Substitutions in a minibinder against a bacterial phosphotyrosine phosphatase domain

The target is a bacterial phosphotyrosine protein phosphatase I domain-containing protein.

Target sequence: MNKIKILFACAENSFRSQIAEGVAKTFFSDYIDAYSAGSKPSGKIHPNAVKVLKEIGYDASKSNSKGFLDLDVQEFDYLITMGCGDVCPFYPAKEDVNWELPDIKNEPIEEIRELREDIKKRMCELLKKHFKEIIC

Starting binder sequence: MSEEFKEALENMDEAIEVLEEEGEYEKAEKLKKLKELFIEAYEEHGKSERFQKYVKLIKELGDEFLRKGKAEKLLNLVEIVVELYENN

Computed backbone of the complex, before any changes:
């Protein structure tokens, strides 16, 4: 079974795209080959992203924010952007999807947990288009 | 011809020169052929917003790849873009 290559992108790669990568690697590693990067990386993952990922068993405490230059040059099956503000990040992919997720890294942790679960649901719905056996 | 397209071509020319200076003659020749195909893709798809985003990407990442001595990465990026528009 060939995994789907997905790049999760935002500007800084410090919060939303890091949560998405962690969720994909935790729950969908049999189906998704997950990457994340930012068009203007901050260099550091947000503490609240580390926290909500640790709750699902994913240790992102040593993870760094990454830029597009840090990726092996490749074409992804999907470029999934987290919400763009003024400019959407762009990278080679067969299909572009924009999820328009809220940038809530400083909101109460329960709202961030809800975001993590929304991300998980979105991934499952995407995978259903490619794998008939998947039930969300 | 847009200024970004001209700059993307200049990045390819610089990468070809770097590859030749490094003795990577097969890669340099490959990039020359890809440059010709990229020009053909521009003639057919240059009005496409998505194609223009690839032109901008080649220009911007190409500047950084060349500054860091990574001409082969620019070759790989150009190959991907050309293949996306081959036979489209």
């Amino acid at each position: 079974m060939n995994k789907i290559k997905i790049l999760f992108a935002c500007a800084e790669n410090s919060f939303r795209s890091q949560i998405a990568e962690g969720v994909a690697k935790t729950f969908f590693s049999d189906y998704i080959d997950a990457y994340s990067a930012g068009s203007k990386p901050s260099g550091k993952i947000h503490p609240n992203a580390v926290k909500v990922l640790k709750e699902i068993g994913y240790d992102a405490s040593k993870s760094n924010s990454k830029g597009f230059l840090d990726l092996d040059v490749q074409e992804f099956d999907y470029l999934i952007t987290m919400g763009c503000g003024d400019v959407c990040p762009f990278y080679p992919a067969k299909e572009d999807v924009n999820w328009e997720l809220p940038d809530i890294k400083n909101e109460p942790i329960e709202e961030i947990r809800e975001l993590r679960e929304d991300i998980k649901k979105r991934m499952c719905e995407l995978l259903k288009k490619h794998f008939k056996e998947i039930i969300c | 011809m847009s200024e970004e397209f001209k700059e993307a071509l200049e990045n390819m020319d610089e990468a070809i020169e770097v590859l030749e200076e490094e003795g990577e003659y097969e890669k340099a020749e490959k990039l020359k052929k890809l440059k010709e195909l990229f020009i053909e893709a521009y003639e057919e798809h240059g009005k496409s917003e998505r194609f223009q985003k690839y032109v901008k990407l080649i220009k911007e990442l190409g500047d950084e790849f060349l500054r860091k001595g990574k001409a082969e990465k620019l070759l790989n990026l150009v190959e991907i873009v050309v293949e996306l528009y081959e036979n489209n």

All structures and effects described here are computed from predictions of the interface, not measured.

The first mutant is L57→I/L77→Y. In the starting binder, L57 on helix 3 rests against the target's P92, and L77 on helix 4 against the target's V73. Computed binding goes down sharply. The model cannot place the mutant on the target with confidence, so there are no new contacts to inspect. Isoleucine branches closer to the backbone than leucine, and tyrosine is bulkier and more polar, so either could spoil a close hydrophobic fit. The starting design remains the incumbent.

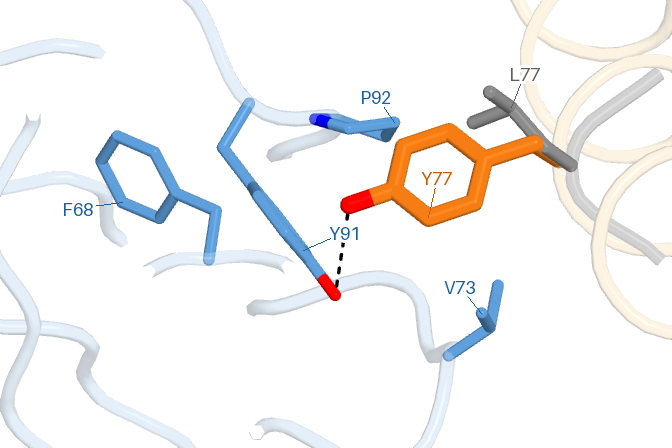
L77→Y beside the target's F68, V73, Y91 and P92, with the old side chain in gray, the new one in orange and target residues in blue. Here and below, any dashes link polar atoms that lie close in one sampled model; the description keeps to bonds found in a majority of the models.

Next comes Y54→V/F65→M, which replaces two aromatic residues on helix 3. The binder's Y54 lies against the target's F90 and P92, while its F65 touches the target's L69 and V73. The predicted effect is negative, and the incumbent stays. No reliable pose emerges. Aromatic rings offer broad faces to phenylalanine, proline and leucine, and a short valine or a flexible methionine may cover these surfaces less well, though the pair does not tell us which matters more.

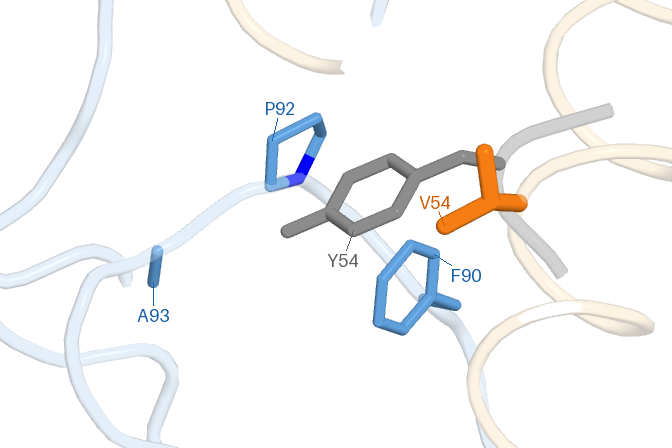
Y54→V with the target's F90, P92 and A93.

R50→E changes a single residue on helix 3. The arginine leans on the target's F90, donates a hydrogen bond to the backbone of A93 and forms a salt bridge with D96. This mutant is predicted to bind far more weakly, and it is set aside. Its position on the target is uncertain, but the chemistry suggests a reason: glutamate cannot donate that hydrogen bond, and it would bring a negative charge toward the target's aspartate.

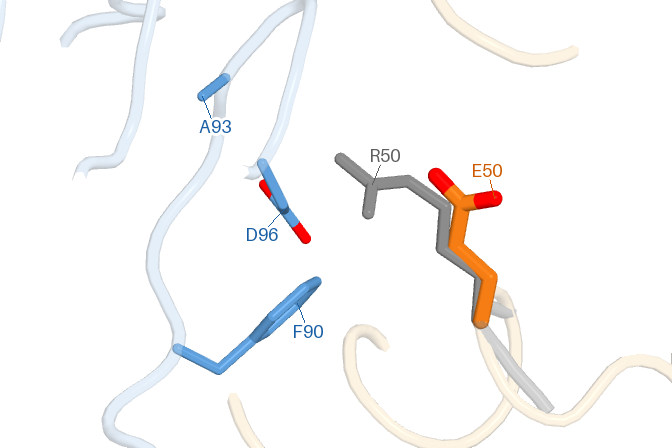
R50→E overlaid on the incumbent's pose, with the target's F90, A93 and D96.

R50→E/Y54→E combines that substitution with a second glutamate one helical turn away. The arginine it replaces reaches the target's F90, A93 and D96, and the tyrosine covers F90 and P92. Predicted affinity falls far below the incumbent's, again without a trustworthy pose. A carboxylate would be a poor partner for nonpolar rings, but R50→E alone already causes a large loss, so we learn little about position 54 itself.

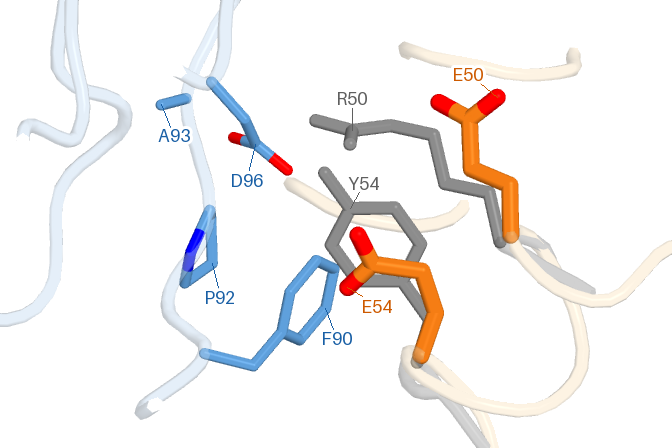
R50→E/Y54→E overlaid on the incumbent's pose, with the target's F90, P92, A93 and D96.

In R50→K/L57→F, lysine replaces the arginine that engages the target's F90, A93 and D96, and phenylalanine replaces the leucine beside the target's P92. The mutant is less likely to bind, by the model, and is not kept. Its placement is unresolved. Lysine keeps the positive charge but lacks the flat guanidinium group that can donate hydrogen bonds in several directions. That may be the cost, or the larger ring at 57 may be.

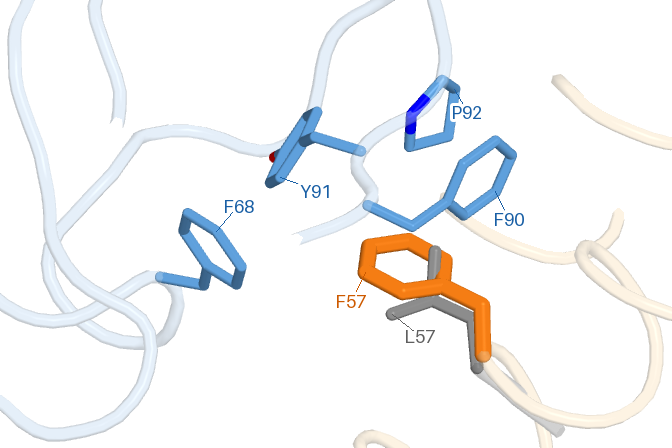
L57→F among the target's F68, F90, Y91 and P92.

L84→I swaps one isomer for another on helix 4, where the leucine only grazes the target's E75. Computed binding goes up by a large margin, and this mutant becomes the incumbent. I84 now rests properly against E75. Glutamate has a nonpolar stretch beneath its charged tip, and the different branching of isoleucine probably meets it better. So modest a change in contact does not fully explain the size of the predicted gain.

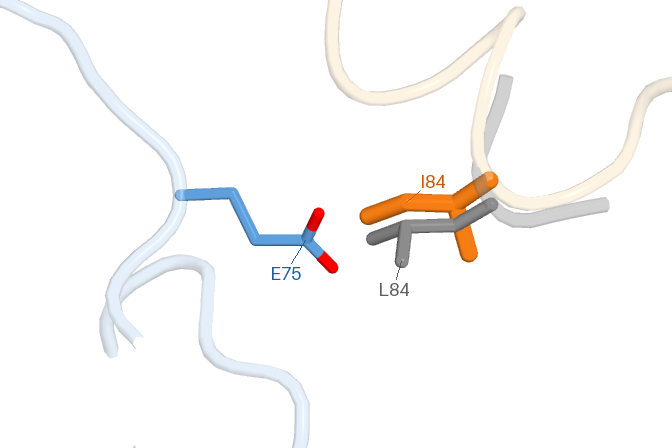
L84→I next to the target's E75.

With I84 in place, the next mutant is L57→F/F65→I. In the incumbent, L57 touches the target's F90 and P92, and F65 touches the target's L69. The predicted effect is strongly negative, so the incumbent is unchanged. F57 keeps the leucine's partners and also reaches the target's Y91, and I65 still meets L69, but the binder's R50 loses its contact with F90. The larger ring may disturb the arrangement around F90, although the loss of the ring at 65 could also contribute. Notice that gaining a contact need not improve a design.

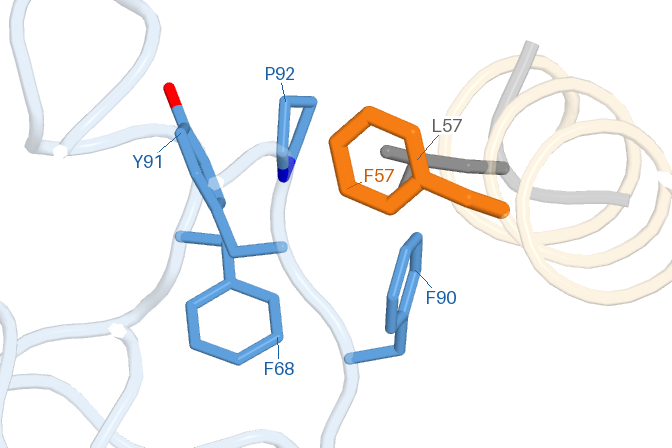
L57→F with the target's F68, F90, Y91 and P92.

F5→M/I80→V alters two separate parts of the binder. F5, on helix 1, has no lasting contact with the target, while I80, on helix 4, sits against the target's V73, Q74 and P92. Predicted affinity rises, and both substitutions pass into the new incumbent. M5 makes no lasting contact either. V80 keeps Q74 and P92, gives up V73 and picks up E75. The smaller side chain may let helix 4 settle more comfortably against this target loop, but an indirect effect of M5 cannot be excluded.

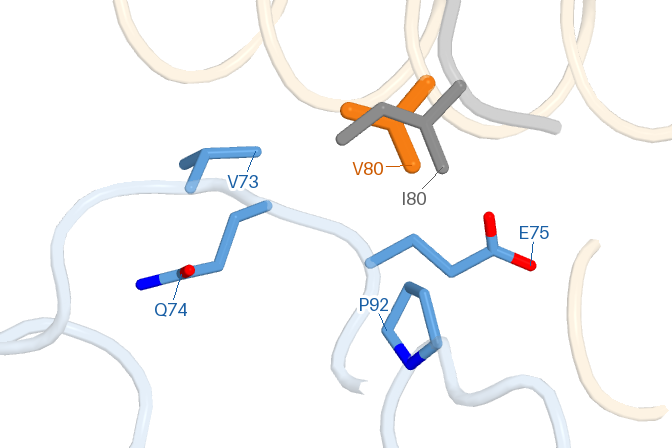
I80→V with the target's V73, Q74, E75 and P92.

F65→Y/K68→V changes two helix 3 residues that both touch the target's L69. This mutant is predicted to bind more tightly and takes over as the incumbent. Y65 and V68 each keep the contact with L69, and the binder's L77 gains one with the target's P92. Tyrosine preserves the aromatic face, while valine offers the leucine a compact, uncharged neighbor. The new contact on helix 4 suggests a small adjustment of the whole fit, and neither substitution can be credited alone.

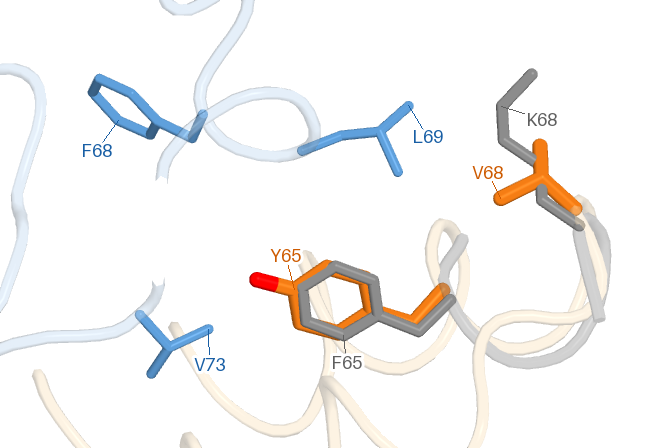
F65→Y/K68→V near the target's F68, L69 and V73.

Now consider R50→A/L77→E. The binder's R50 still engages the target's F90, A93 and D96, and its L77 now spans the target's V73 and P92. The mutant is far less likely to bind, by the model, and the incumbent stands. No dependable complex is predicted. Alanine can make neither the hydrogen bond nor the salt bridge, and glutamate would put a charge against nonpolar side chains. Either could account for the result.

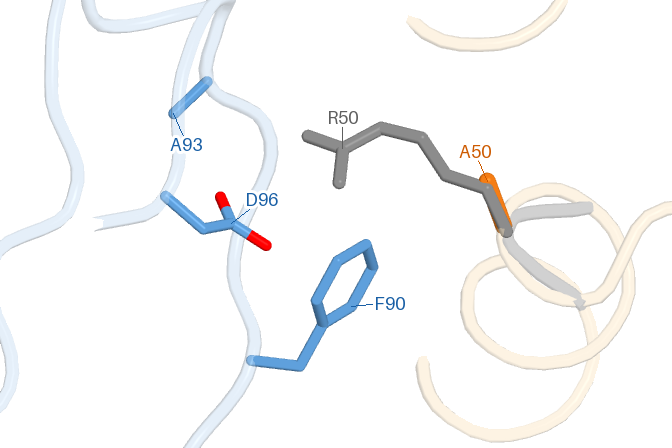
R50→A overlaid on the incumbent's pose, with the target's F90, A93 and D96.

K73→Q/V80→F lies entirely on helix 4. In the incumbent, the binder's K73 hydrogen-bonds to the backbone of the target's L69 and L71 and lies along the target's V73. The binder's V80 meets the target's Q74, E75 and P92. Computed binding drops steeply, so neither substitution is retained. The model finds no convincing pose. Glutamine is shorter than lysine and neutral, so it may hold the backbone carbonyls less well, and phenylalanine may be too large for the space that valine occupies.

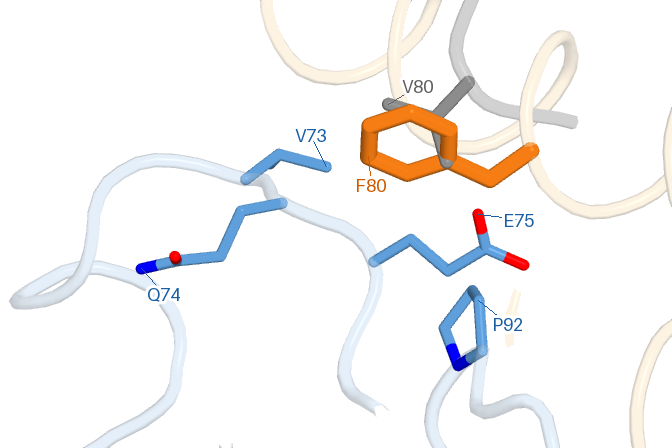
V80→F against the target's V73, Q74, E75 and P92.

V80→M changes only that valine, the one facing the target's Q74, E75 and P92. Predicted affinity falls a long way, and the incumbent keeps V80. Methionine retains these partners and adds the target's V73, but the binder's L77 loses touch with P92. A plausible reading is that room is limited here and a long side chain props helix 4 away from its neighboring contact. This fits the results of the mutants carrying valine and phenylalanine at 80, though both had a second substitution.

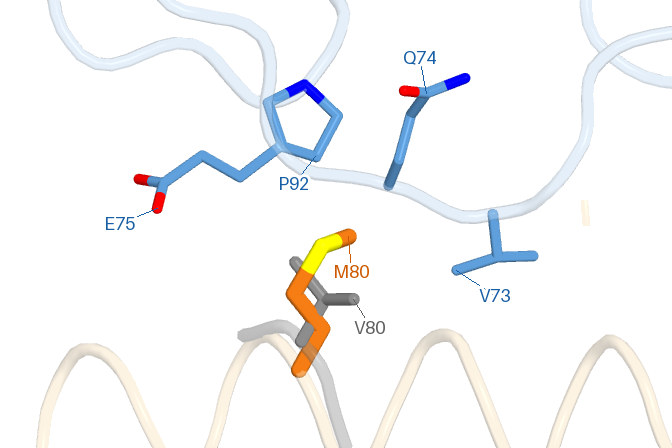
V80→M with the target's V73, Q74, E75 and P92.

R50→N puts a neutral, polar residue in place of the arginine that touches the target's F90 and bonds to A93 and D96. The predicted effect is large and negative, leaving the incumbent as it is. N50 merely brushes F90, and both the hydrogen bond and the salt bridge are gone. Since asparagine brings no negative charge, repulsion is not needed to explain a loss at this position. The site appears to need arginine's reach and positive charge.

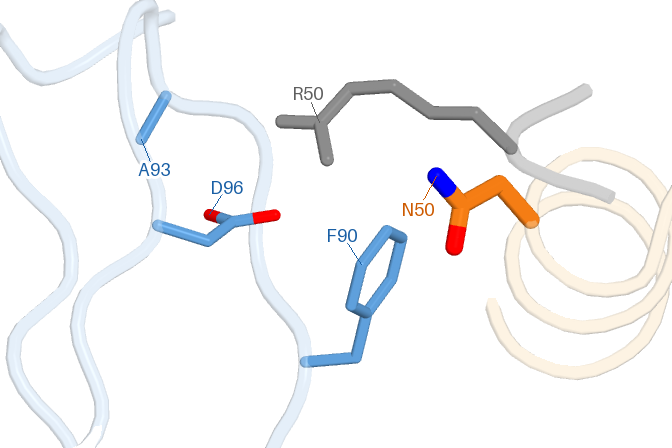
R50→N with the target's F90, A93 and D96.

Y54→K/K73→Q involves both contacting helices. The binder's Y54 covers the target's F90 and P92, and its K73 bonds to the backbone of the target's L69 and L71 while touching V73. The mutant is predicted to bind much more weakly and does not displace the incumbent. Its pose is too uncertain to yield contacts. Like valine and glutamate before it, lysine at 54 offers no ring to the target, and glutamine at 73 may again weaken the backbone bonds. The two effects cannot be separated.

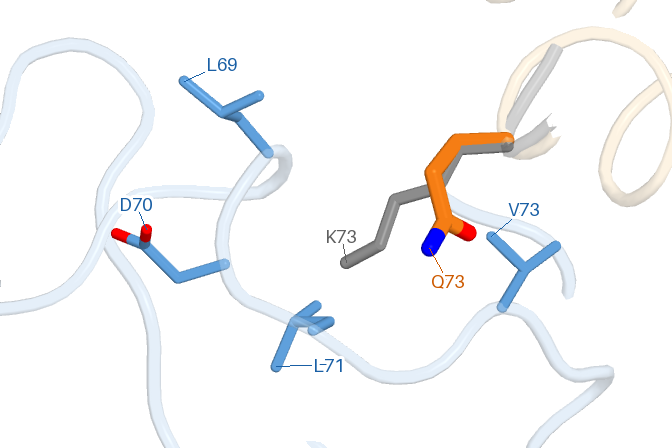
K73→Q overlaid on the incumbent's pose, with the target's L69, D70, L71 and V73.

R50→I/K73→E replaces two positively charged hydrogen-bond donors. The binder's R50 serves the target's F90, A93 and D96, and its K73 serves the target's L69, L71 and V73. Computed binding goes far down, and the mutant is dropped. The model settles on no clear arrangement. Isoleucine might still touch F90 but cannot make the polar interactions, and glutamate at 73 would face backbone oxygens with no hydrogen to donate.

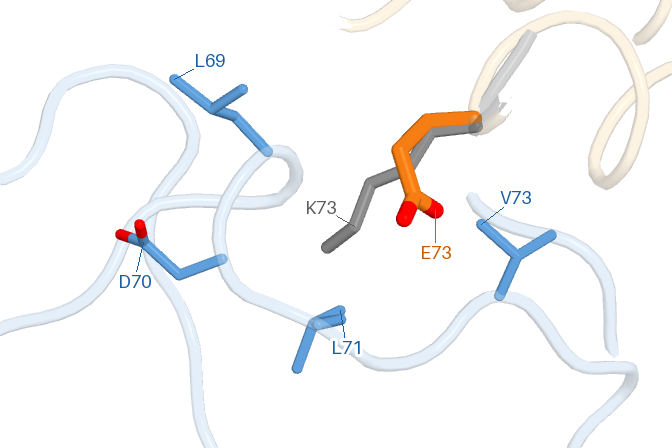
K73→E overlaid on the incumbent's pose, with the target's L69, D70, L71 and V73.

In R50→A/L61→N, the arginine that engages the target's F90, A93 and D96 is cut back to alanine, and the helix 3 leucine touching the target's F68 and L69 becomes asparagine. By the model, this mutant is much less likely to bind, and the incumbent holds. There is no reliable pose. An amide would suit this hydrophobic patch poorly, but losing R50 could be enough by itself, so the role of L61 remains an inference.

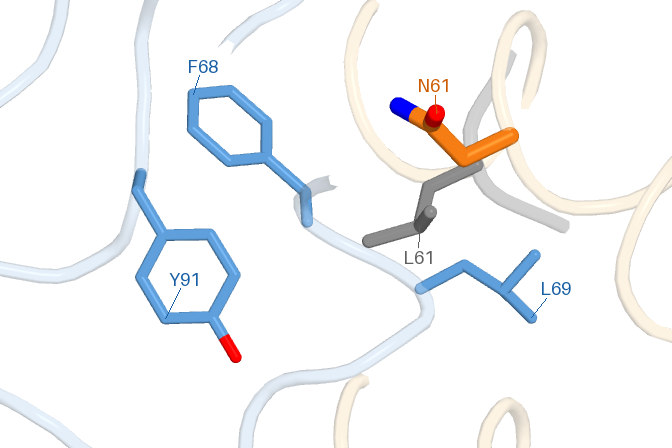
L61→N overlaid on the incumbent's pose, with the target's F68, L69 and Y91.

The best design overall is therefore the incumbent carrying F5→M/F65→Y/K68→V/I80→V/L84→I. It is predicted to bind far more tightly than the starting design, and its modelled interface is confident.

Final binder sequence: MSEEMKEALENMDEAIEVLEEEGEYEKAEKLKKLKELFIEAYEEHGKSERFQKYVKLIKELGDEYLRVGKAEKLLNLVEVVVEIYENN

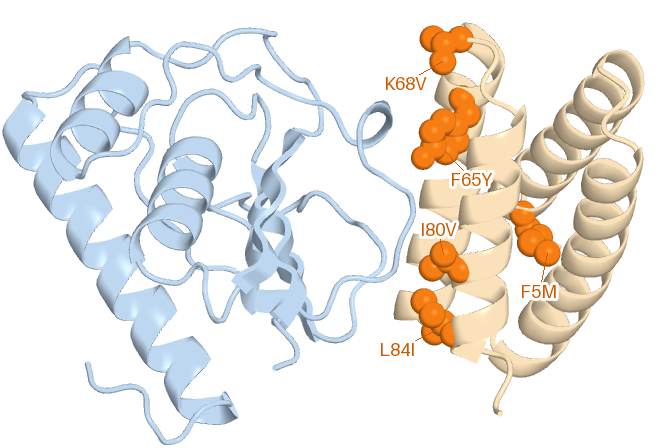
The final complex, with the target in pale blue, the binder in pale orange and the side chains that differ from the start as orange spheres.

The predictions favor a largely hydrophobic face on binder helices 3 and 4, supported by long, positively charged hydrogen-bond donors. The clearest requirement is arginine at binder position 50, facing the target's F90, A93 and D96, since every mutant that replaces it has lower predicted affinity. Lysine at binder position 73 suits the backbone of the target's L69 and L71, although it is only ever replaced alongside another residue.

Around the target's F90 and P92, the favored binder has an aromatic Y54 and a medium-sized L57, with K53 also touching F90. Its L61 meets the target's F68 and L69, and Y65 and V68 add to the cover over L69. On helix 4, N76 and L77 lie against the target's V73, with L77 reaching P92 as well. The target's Q74 and E75 appear to prefer compact, β-branched partners: valine at binder position 80 and, on the firmer evidence of a single substitution, isoleucine at 84 against E75.

The predictions argue against shortening R50, reversing its charge or placing a long side chain at 80. Less directly, because the evidence comes from paired substitutions, they also discourage extra bulk at 57, 77 or 80, removal of the rings at 54 and 65, loss of the positive charge at 73, and charged or small polar residues at 54, 61 and 77.